# A nanobody against a Ruminococcus Lar protein

A tyrosine, set between a phenylalanine and a cysteine in a loop near the N-terminus, was the landmark of this site. It belonged to the target, a Lar family restriction alleviation protein from Ruminococcus, which also offered the nanobody binder a short strand and a helix. All structures and binding effects described here came from computation rather than experiment.

Target sequence: MKNCFYCGGRKVKYQRDAELRVTVKCEKCGSEVSTPYMTEDSARGYWNMKQASLEHAAKRSRKAAAS

Starting nanobody: QVQLVESGGGSVQAGGSLRLSCAASGTTLDDYEMGWFRQAPGKEREGVAALYPLVGLTYYADSVKGRFTVSLDNAKNTVYLQMNSLKPEDTALYYCAAGLITGPGRIDRVKYDYWGQGTQVTVSA

Structure prediction before any mutation:
């Protein structure tokens, strides 16, 4: 489980929209990602991928600034 | 160089809705955290909502959760703030801001390098 990029929180909760698609929310700060998936397992994978993408973008920006 | 232009402000009665727009030019937004801030007279500028265009991660301040929604139109390079169920305490000058993603997010104005001039929202009782 990837930590929340926004605040570093380690726990998430799951909510469903009217079409039963799962949203993943950080329990600490409430930041969220809406997913196209209807299961918590798939939604967790989607969350992990999106947090990792932000971590990569942050590393890229820091590396460019250090040059 | 990122330029941000807000629009869509105005006056509404309590319970009403407005949609603010923040048109960005000069770059794509993939490497940026986008934020909406507001400042009421005599108060400090406070964070309202954030969006990471790269991944669609959103954050809302507790005072606006469930009422405000941030979204992105990539084709227009424009971020929107949909404000529903407006209250008099939402009256403020609303700013759009952008900052490079360099670390953990925090809706904190020091992390944002580019700012629009603001659009006024006034909510009457």
């Amino acid at each position: 489980m990837k930590n929340c990029f926004y605040c570093g929180g380690r726990k998430v909760k799951y909510q469903r929209d009217a079409e039963l698609r799962v949203t993943v929310k950080c329990e600490k700060c409430g930041s969220e990602v809406s997913t196209p998936y209807m299961t918590e397992d798939s939604a967790r994978g989607y969350w992990n991928m999106k947090q990792a993408s932000l971590e990569h973008a942050a590393k890229r920006s820091r590396k460019a600034a250090a040059s | 160089q990122v330029q941000l232009v807000e629009s869509g402000g105005g006056s509404v009665q309590a319970g009403g809705s407005l949609r603010l727009s923040c048109a960005a030019s000069g770059t794509t937004l993939d490497d940026y955290e986008m934020g909406w801030f507001r400042q009421a007279p005599g108060k400090e500028r406070e964070g309202v909502a954030a969006l990471y265009p790269l991944v669609g991660l959103t954050y809302y301040a507790d005072s606006v959760k469930g009422r405000f929604t941030v979204s992105l139109d990539n084709a227009k390079n424009t971020v929107y703030l949909q404000m529903n169920s407006l209250k008099p305490e939402d009256t403020a000058l609303y700013y759009c801001a952008a900052g490079l993603i360099t670390g953990p997010g925090r809706i904190d104005r020091v992390k944002y390098d580019y700012w629009g001039q603001g659009t006024q929202v006034t909510v009457s009782a």

Numbering ran sequentially along each chain, without an antibody scheme. At each step a script made swaps in the reference, the best design up to that point.

## Step 1: Positions 31, 57 and 58

Asp31Glu, Leu57Phe and Thr58Asn altered the binder's CDR1 and CDR2 loops. Asp31 had formed a salt bridge with target Arg60, and Thr58 a backbone hydrogen bond with target Glu32. Leu57 had nestled between the target's strand (Ser31 to Val33) and helix (Trp47, Leu54).

The variant was predicted to bind far worse. No reliable pose emerged, so crowding by the larger phenylalanine was only one possible cause.

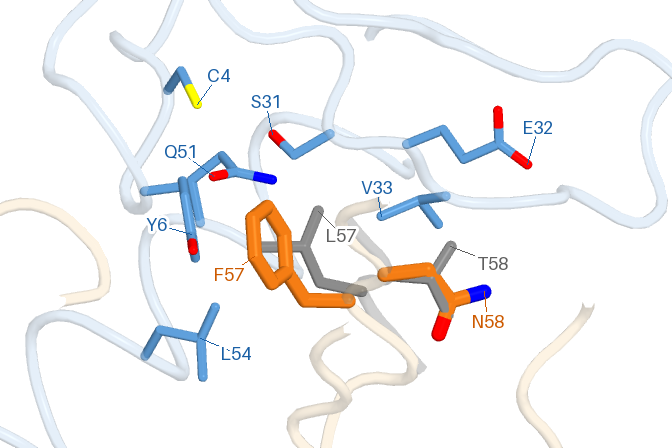
Leu57Phe and Thr58Asn near target Ser31, Glu32, Val33 and Leu54, with old side chains gray, new ones orange and target residues blue. In every panel, a dashed line is a polar contact in that particular model; the text counts only contacts that most of the models share.

## Step 2: Positions 33 and 106

Glu33Arg and Arg106Asn replaced two charged residues that had only grazed target Tyr6. Together they were expected to reduce affinity sharply. The binder could not be placed with confidence, a result that such faint contacts did not explain.

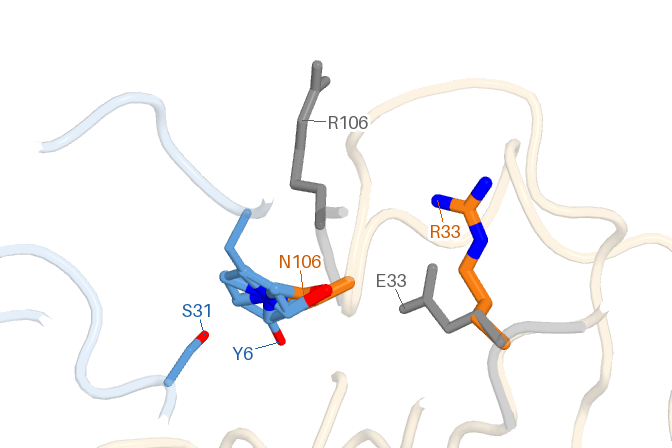
Arg106Asn and Glu33Arg with target Tyr6 and Ser31.

## Step 3: Positions 58, 101 and 102

Thr58Lys, opposite target Glu32, accompanied Ile101Trp and Thr102Asn in CDR3. Ile101 had rested against target Phe5 and Ala58, and positions 101 and 102 had made backbone hydrogen bonds to target Ser61 and Arg62, respectively.

The predicted effect was strongly negative, and the pose became uncertain. Tryptophan may have been too large for the space between loop and helix.

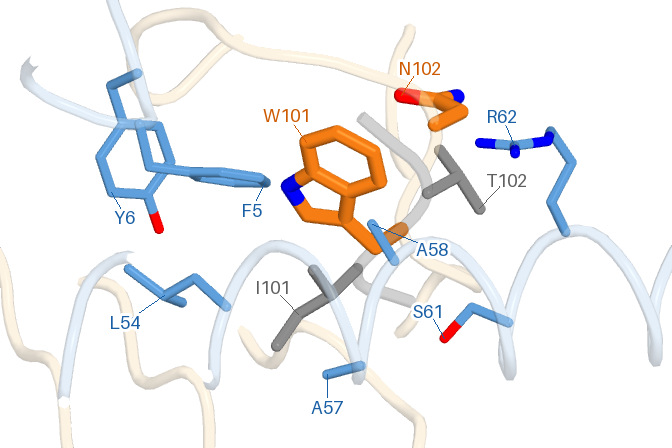
Ile101Trp and Thr102Asn near target Phe5, Ala58, Ser61 and Arg62.

## Step 4: Positions 33, 56 and 100

Glu33Asp, Gly56Leu and Leu100Pro changed the rim of the interface. Glu33 had brushed target Tyr6, Gly56 the target strand, and Leu100 target Ser61.

These swaps were predicted to weaken binding greatly and left no dependable pose. Removing glycine and adding proline both restrict a backbone, so the binder's loops may have changed shape.

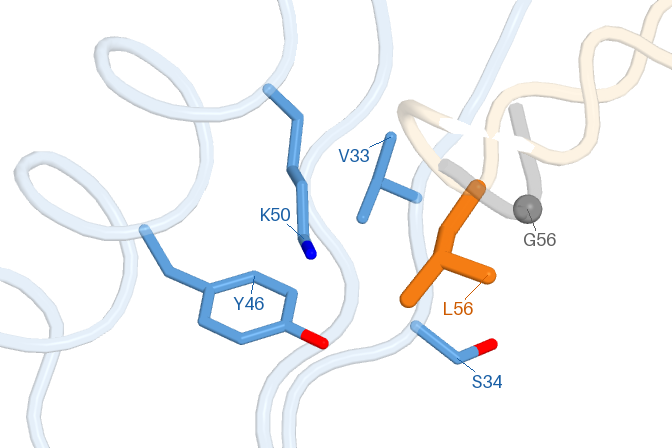
Gly56Leu, overlaid on the reference pose, near target Val33, Ser34, Tyr46 and Lys50.

## Step 5: Positions 57 and 59

Leu57Arg replaced the leucine between the target's strand and helix, while Tyr59Ser removed a ring lying against target Tyr6, Cys29 and Ser31.

The pair was expected to hurt badly. No credible complex was obtained, plausibly because a charge entered a largely nonpolar recess just as aromatic packing was lost.

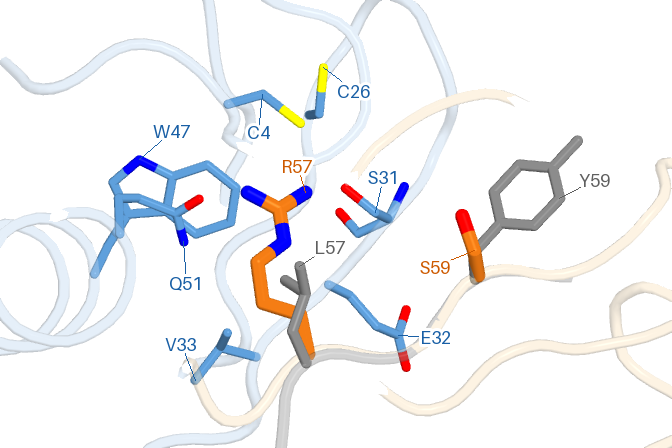
Leu57Arg and Tyr59Ser, overlaid on the reference pose, near target Ser31, Val33 and Trp47.

## Step 6: Positions 33, 56 and 58

Glu33Arg, Gly56Glu and Thr58Lys redistributed charge. Glu33 had lightly touched target Tyr6, Gly56 had skimmed target Glu32 and Val33, and Thr58 had paired with the Glu32 backbone.

This design was predicted to bind far better and became the reference. Lys58 kept the backbone bond, Glu56 stayed peripheral, and Arg33 had no lasting contact. The gains appeared in CDR3, where Pro104 met target Phe5 and Arg106 gained packing and a backbone hydrogen bond with target Tyr6. Binder Tyr52 lost its Tyr6 contact.

The benefit therefore seemed indirect, and no single swap could be credited. Glu33Arg and Thr58Lys had each appeared in a rejected variant, so the accompanying swaps evidently mattered.

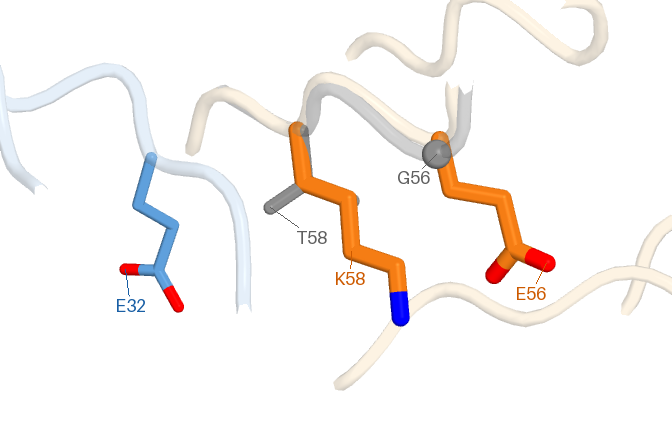
Thr58Lys and Gly56Glu beside target Glu32.

## Step 7: Position 109

Arg109Asn removed a positive charge from a CDR3 position with no persistent target contact. The swap was expected to enhance affinity and was carried forward.

Asn109 made no steady contact either, leaving the gain unexplained. A less positive binder may have suited a site rich in lysine and arginine.

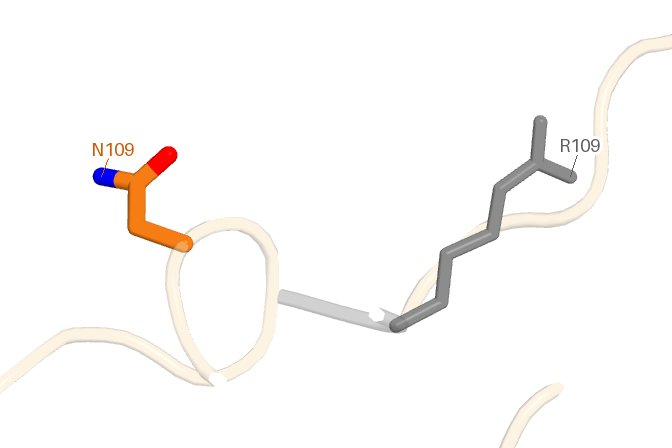
Arg109Asn, with no target residue near enough to be drawn.

## Step 8: Positions 54, 55 and 103

Leu54Phe, Val55Leu and Gly103His each added bulk. Binder Leu54 had leaned on target Ser53, Val55 on target Lys50 and Leu54, and Gly103 had just reached target Phe5, Ala58 and Arg62.

Much weaker binding was predicted, with no trustworthy pose. The target helix perhaps left too little room for larger side chains.

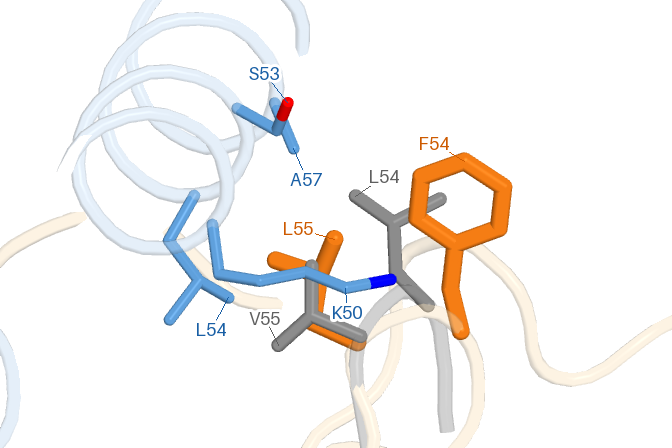
Val55Leu and Leu54Phe facing target Lys50, Ser53, Leu54 and Ala57.

## Step 9: Positions 100 and 106

Leu100Glu and Arg106Leu both fell in CDR3. Leu100 had packed against target Ser61. Arg106 had bonded to the target's Tyr6 backbone and lain against Tyr6 and Cys7, though near the like charge of target Lys28.

The predicted effect was large and negative. Glu100 hydrogen-bonded to Ser61, but Leu106 scarcely reached Tyr6. Losing hold of the target loop probably outweighed both the new bond and any relief from repulsion.

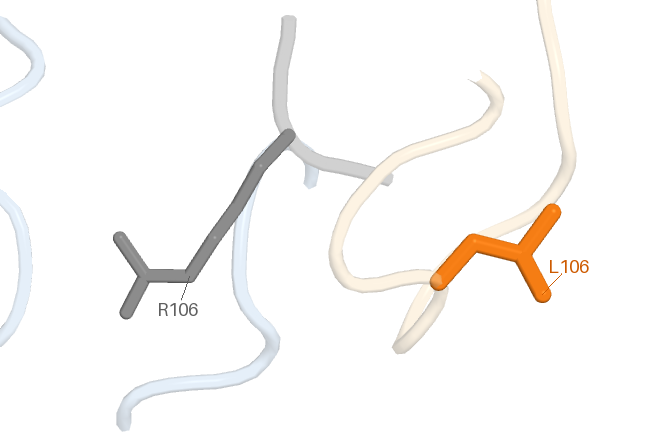
Arg106Leu, with no target residue close enough to appear.

## Step 10: Positions 52, 55 and 105

Tyr52Val, Val55Arg and Gly105Trp came together. Tyr52 had contacted target Phe5 and Leu54, Val55 had met target Lys50 and Leu54, and Gly105 had bonded backbone to backbone with target Phe5 and Tyr6.

The combination was expected to reduce affinity severely, and no pose was convincing. Lost ring packing, repulsion from Lys50 and crowding at position 105 were all possible causes.

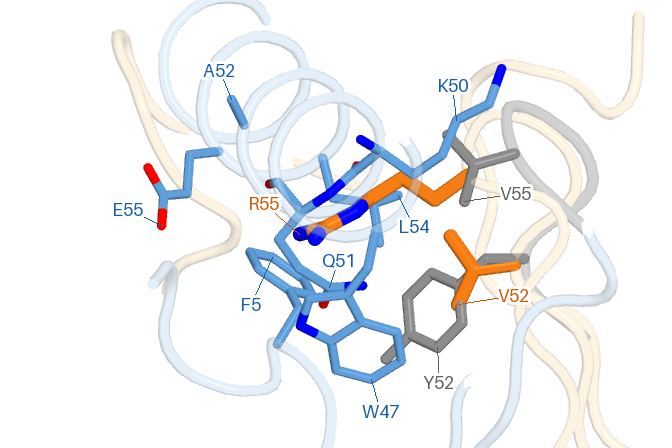
Val55Arg and Tyr52Val, overlaid on the reference pose, near target Phe5, Lys50 and Leu54.

## Step 11: Positions 54, 105 and 107

Leu54His changed the neighbor of target Ser53, while Gly105Phe and Ile107Thr changed residues that had made backbone hydrogen bonds to the target's Phe5–Tyr6 loop. Ile107 had also packed against Tyr6.

The variant was predicted to bind much worse. His54 hydrogen-bonded to Ser53, and Phe105 kept the Phe5 bond but traded the Tyr6 bond for packing. Thr107 lost steady contact. The missing bonds to Tyr6 were the likeliest cost.

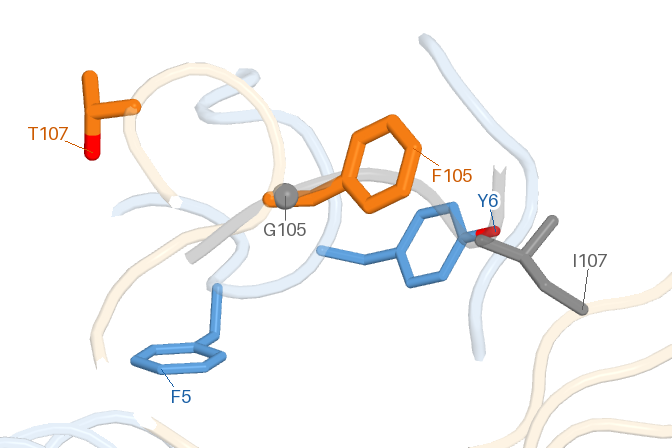
Gly105Phe and Ile107Thr beside target Phe5 and Tyr6.

## Step 12: Positions 59 and 108

Tyr59Trp enlarged a ring resting on target Tyr6 and Cys29, and Asp108Glu lengthened a side chain with no regular target partner.

The pair was predicted to strengthen binding and entered the reference. Trp59 covered target Tyr6, Cys29 and Ser31 and hydrogen-bonded to the Cys29 backbone, whereas Glu108 only grazed Tyr6. The indole's broad face and NH donor offered a likely explanation, although neither swap was tested alone.

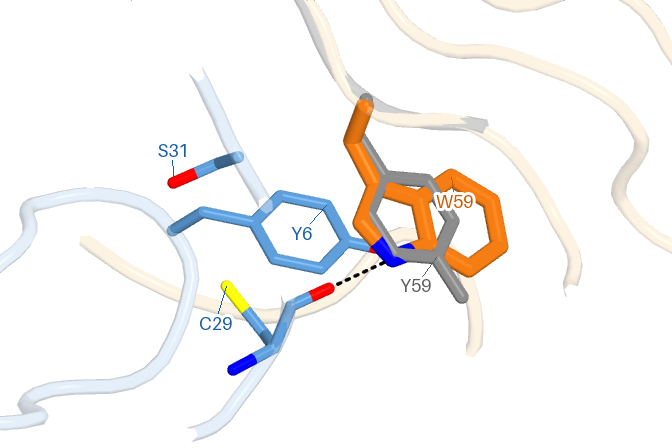
Tyr59Trp with target Tyr6, Cys29 and Ser31.

## Step 13: Positions 57, 103 and 107

Leu57Phe was combined with Gly103Ser and Ile107Phe. Leu57 had occupied the recess between strand and helix, Gly103 had hovered near target Phe5, Ala58 and Arg62, and Ile107 had held target Tyr6.

These swaps were expected to hurt greatly. Phe57 reached target Cys4 but lost Val33, Ser103 stayed marginal, and Phe107 gave up both bond and packing with Tyr6. Neither ring seemed to fit as its aliphatic predecessor had.

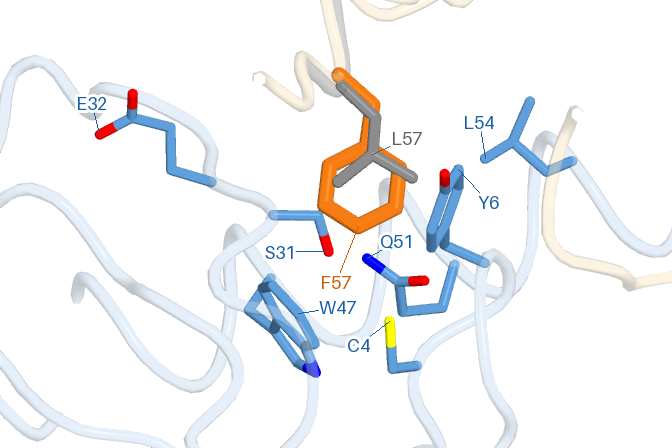
Leu57Phe among target Cys4, Ser31, Glu32, Trp47 and Leu54.

## Step 14: Positions 57, 103 and 104

Leu57Phe, in the same recess, now came with Gly103Ile at the rim and Pro104Lys, which replaced a proline lying on target Phe5.

The predicted effect was negative, though milder than in the previous step. Phe57 added target Phe5, Tyr6 and Gln51 but again lost Val33, while positions 103 and 104 kept their contacts. Binder Trp59 lost its Cys29 bond and Ser31 packing, suggesting that the new ring disturbed its neighbor.

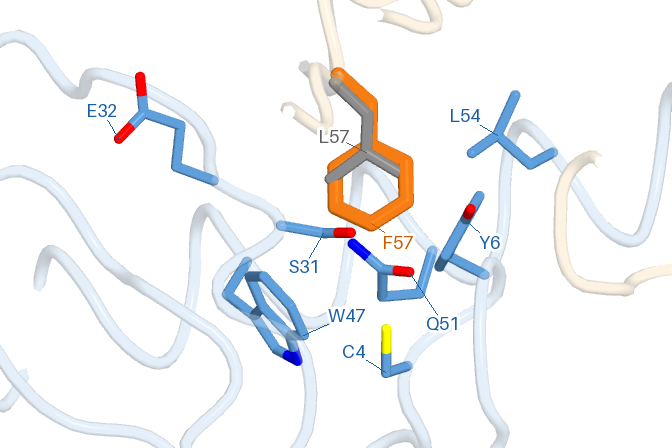
Leu57Phe among target Tyr6, Ser31, Trp47, Gln51 and Leu54.

## Step 15: Positions 58 and 105

Lys58Leu and Gly105Asp replaced residues whose backbones had bonded to target Glu32 and Phe5, respectively.

Binding was predicted to weaken drastically. Leu58 preserved its bond, but Asp105 lost its own and merely brushed the target loop. As with the other replacements of Gly105, a side chain may have hindered close backbone pairing.

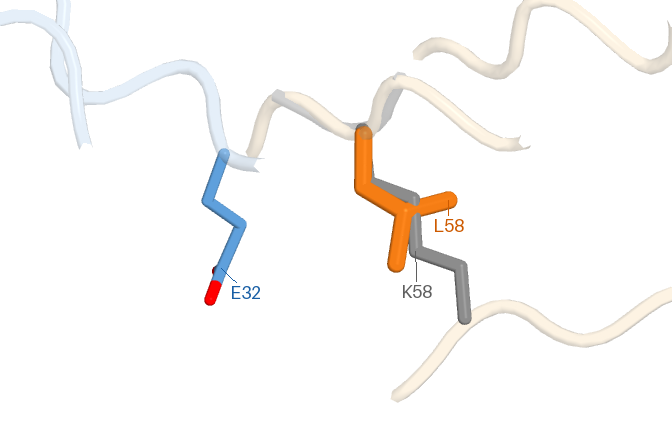
Lys58Leu opposite target Glu32.

## Step 16: Position 103

Gly103Asp placed an acid where glycine had made glancing contact with target Phe5, Ala58 and Arg62.

Predicted affinity was essentially unchanged, and the reference stood. Asp103 formed a salt bridge with Arg62, whose benefit may have been offset by the cost of shedding water.

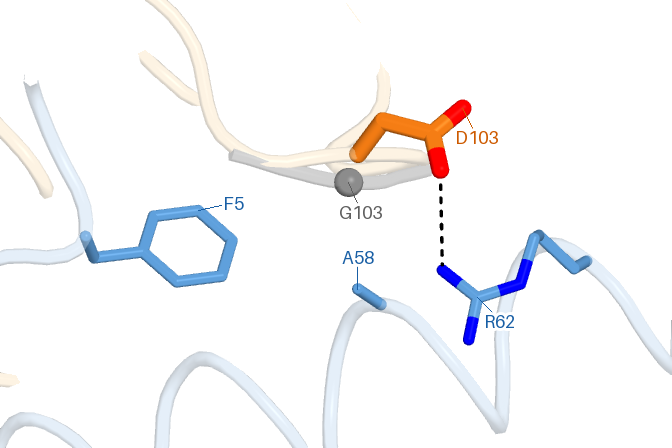
Gly103Asp near target Phe5, Ala58 and Arg62.

## What the target favored

The best design, from step 12, carried Glu33Arg, Gly56Glu, Thr58Lys, Tyr59Trp, Asp108Glu and Arg109Asn. It was predicted to bind far better than the starting nanobody, with a confidently modelled interface.

Final sequence: QVQLVESGGGSVQAGGSLRLSCAASGTTLDDYRMGWFRQAPGKEREGVAALYPLVELKWYADSVKGRFTVSLDNAKNTVYLQMNSLKPEDTALYYCAAGLITGPGRIENVKYDYWGQGTQVTVSA

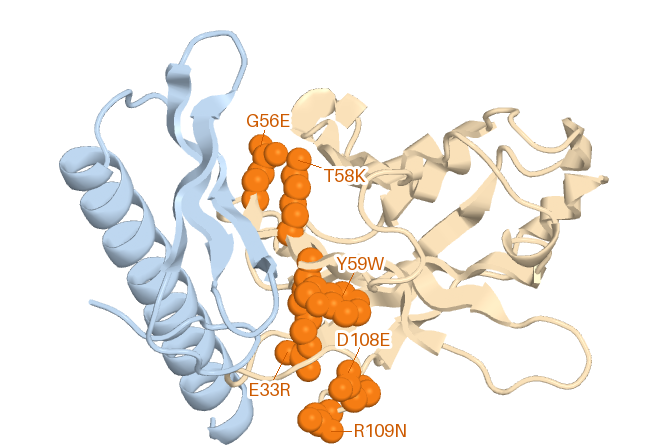
The final complex, with the target pale blue, the binder pale orange and side chains that differ from the start as orange spheres.

The predictions favored a close hold on the target's Phe5–Tyr6 loop, with backbone hydrogen bonds from binder Gly105, Arg106 and Ile107 and packing from Tyr52, Ile101 and Pro104. Beside the target strand, they favored leucine at binder position 57, a large aromatic at 59, and a backbone bond from 58 that several side chains could support. Along the helix, the best design retained the binder's aliphatic Leu54, Val55 and Leu100, the backbone bonds from positions 101 and 102, and the Asp31 salt bridge to target Arg60.

The predictions disfavored variants with a side chain at 105, a ring or charge at 57, added nonpolar bulk against the helix, or fewer bonds to target Tyr6, although these lessons all came from combined swaps. A new hydrogen bond or salt bridge at the rim was no guarantee of better predicted binding.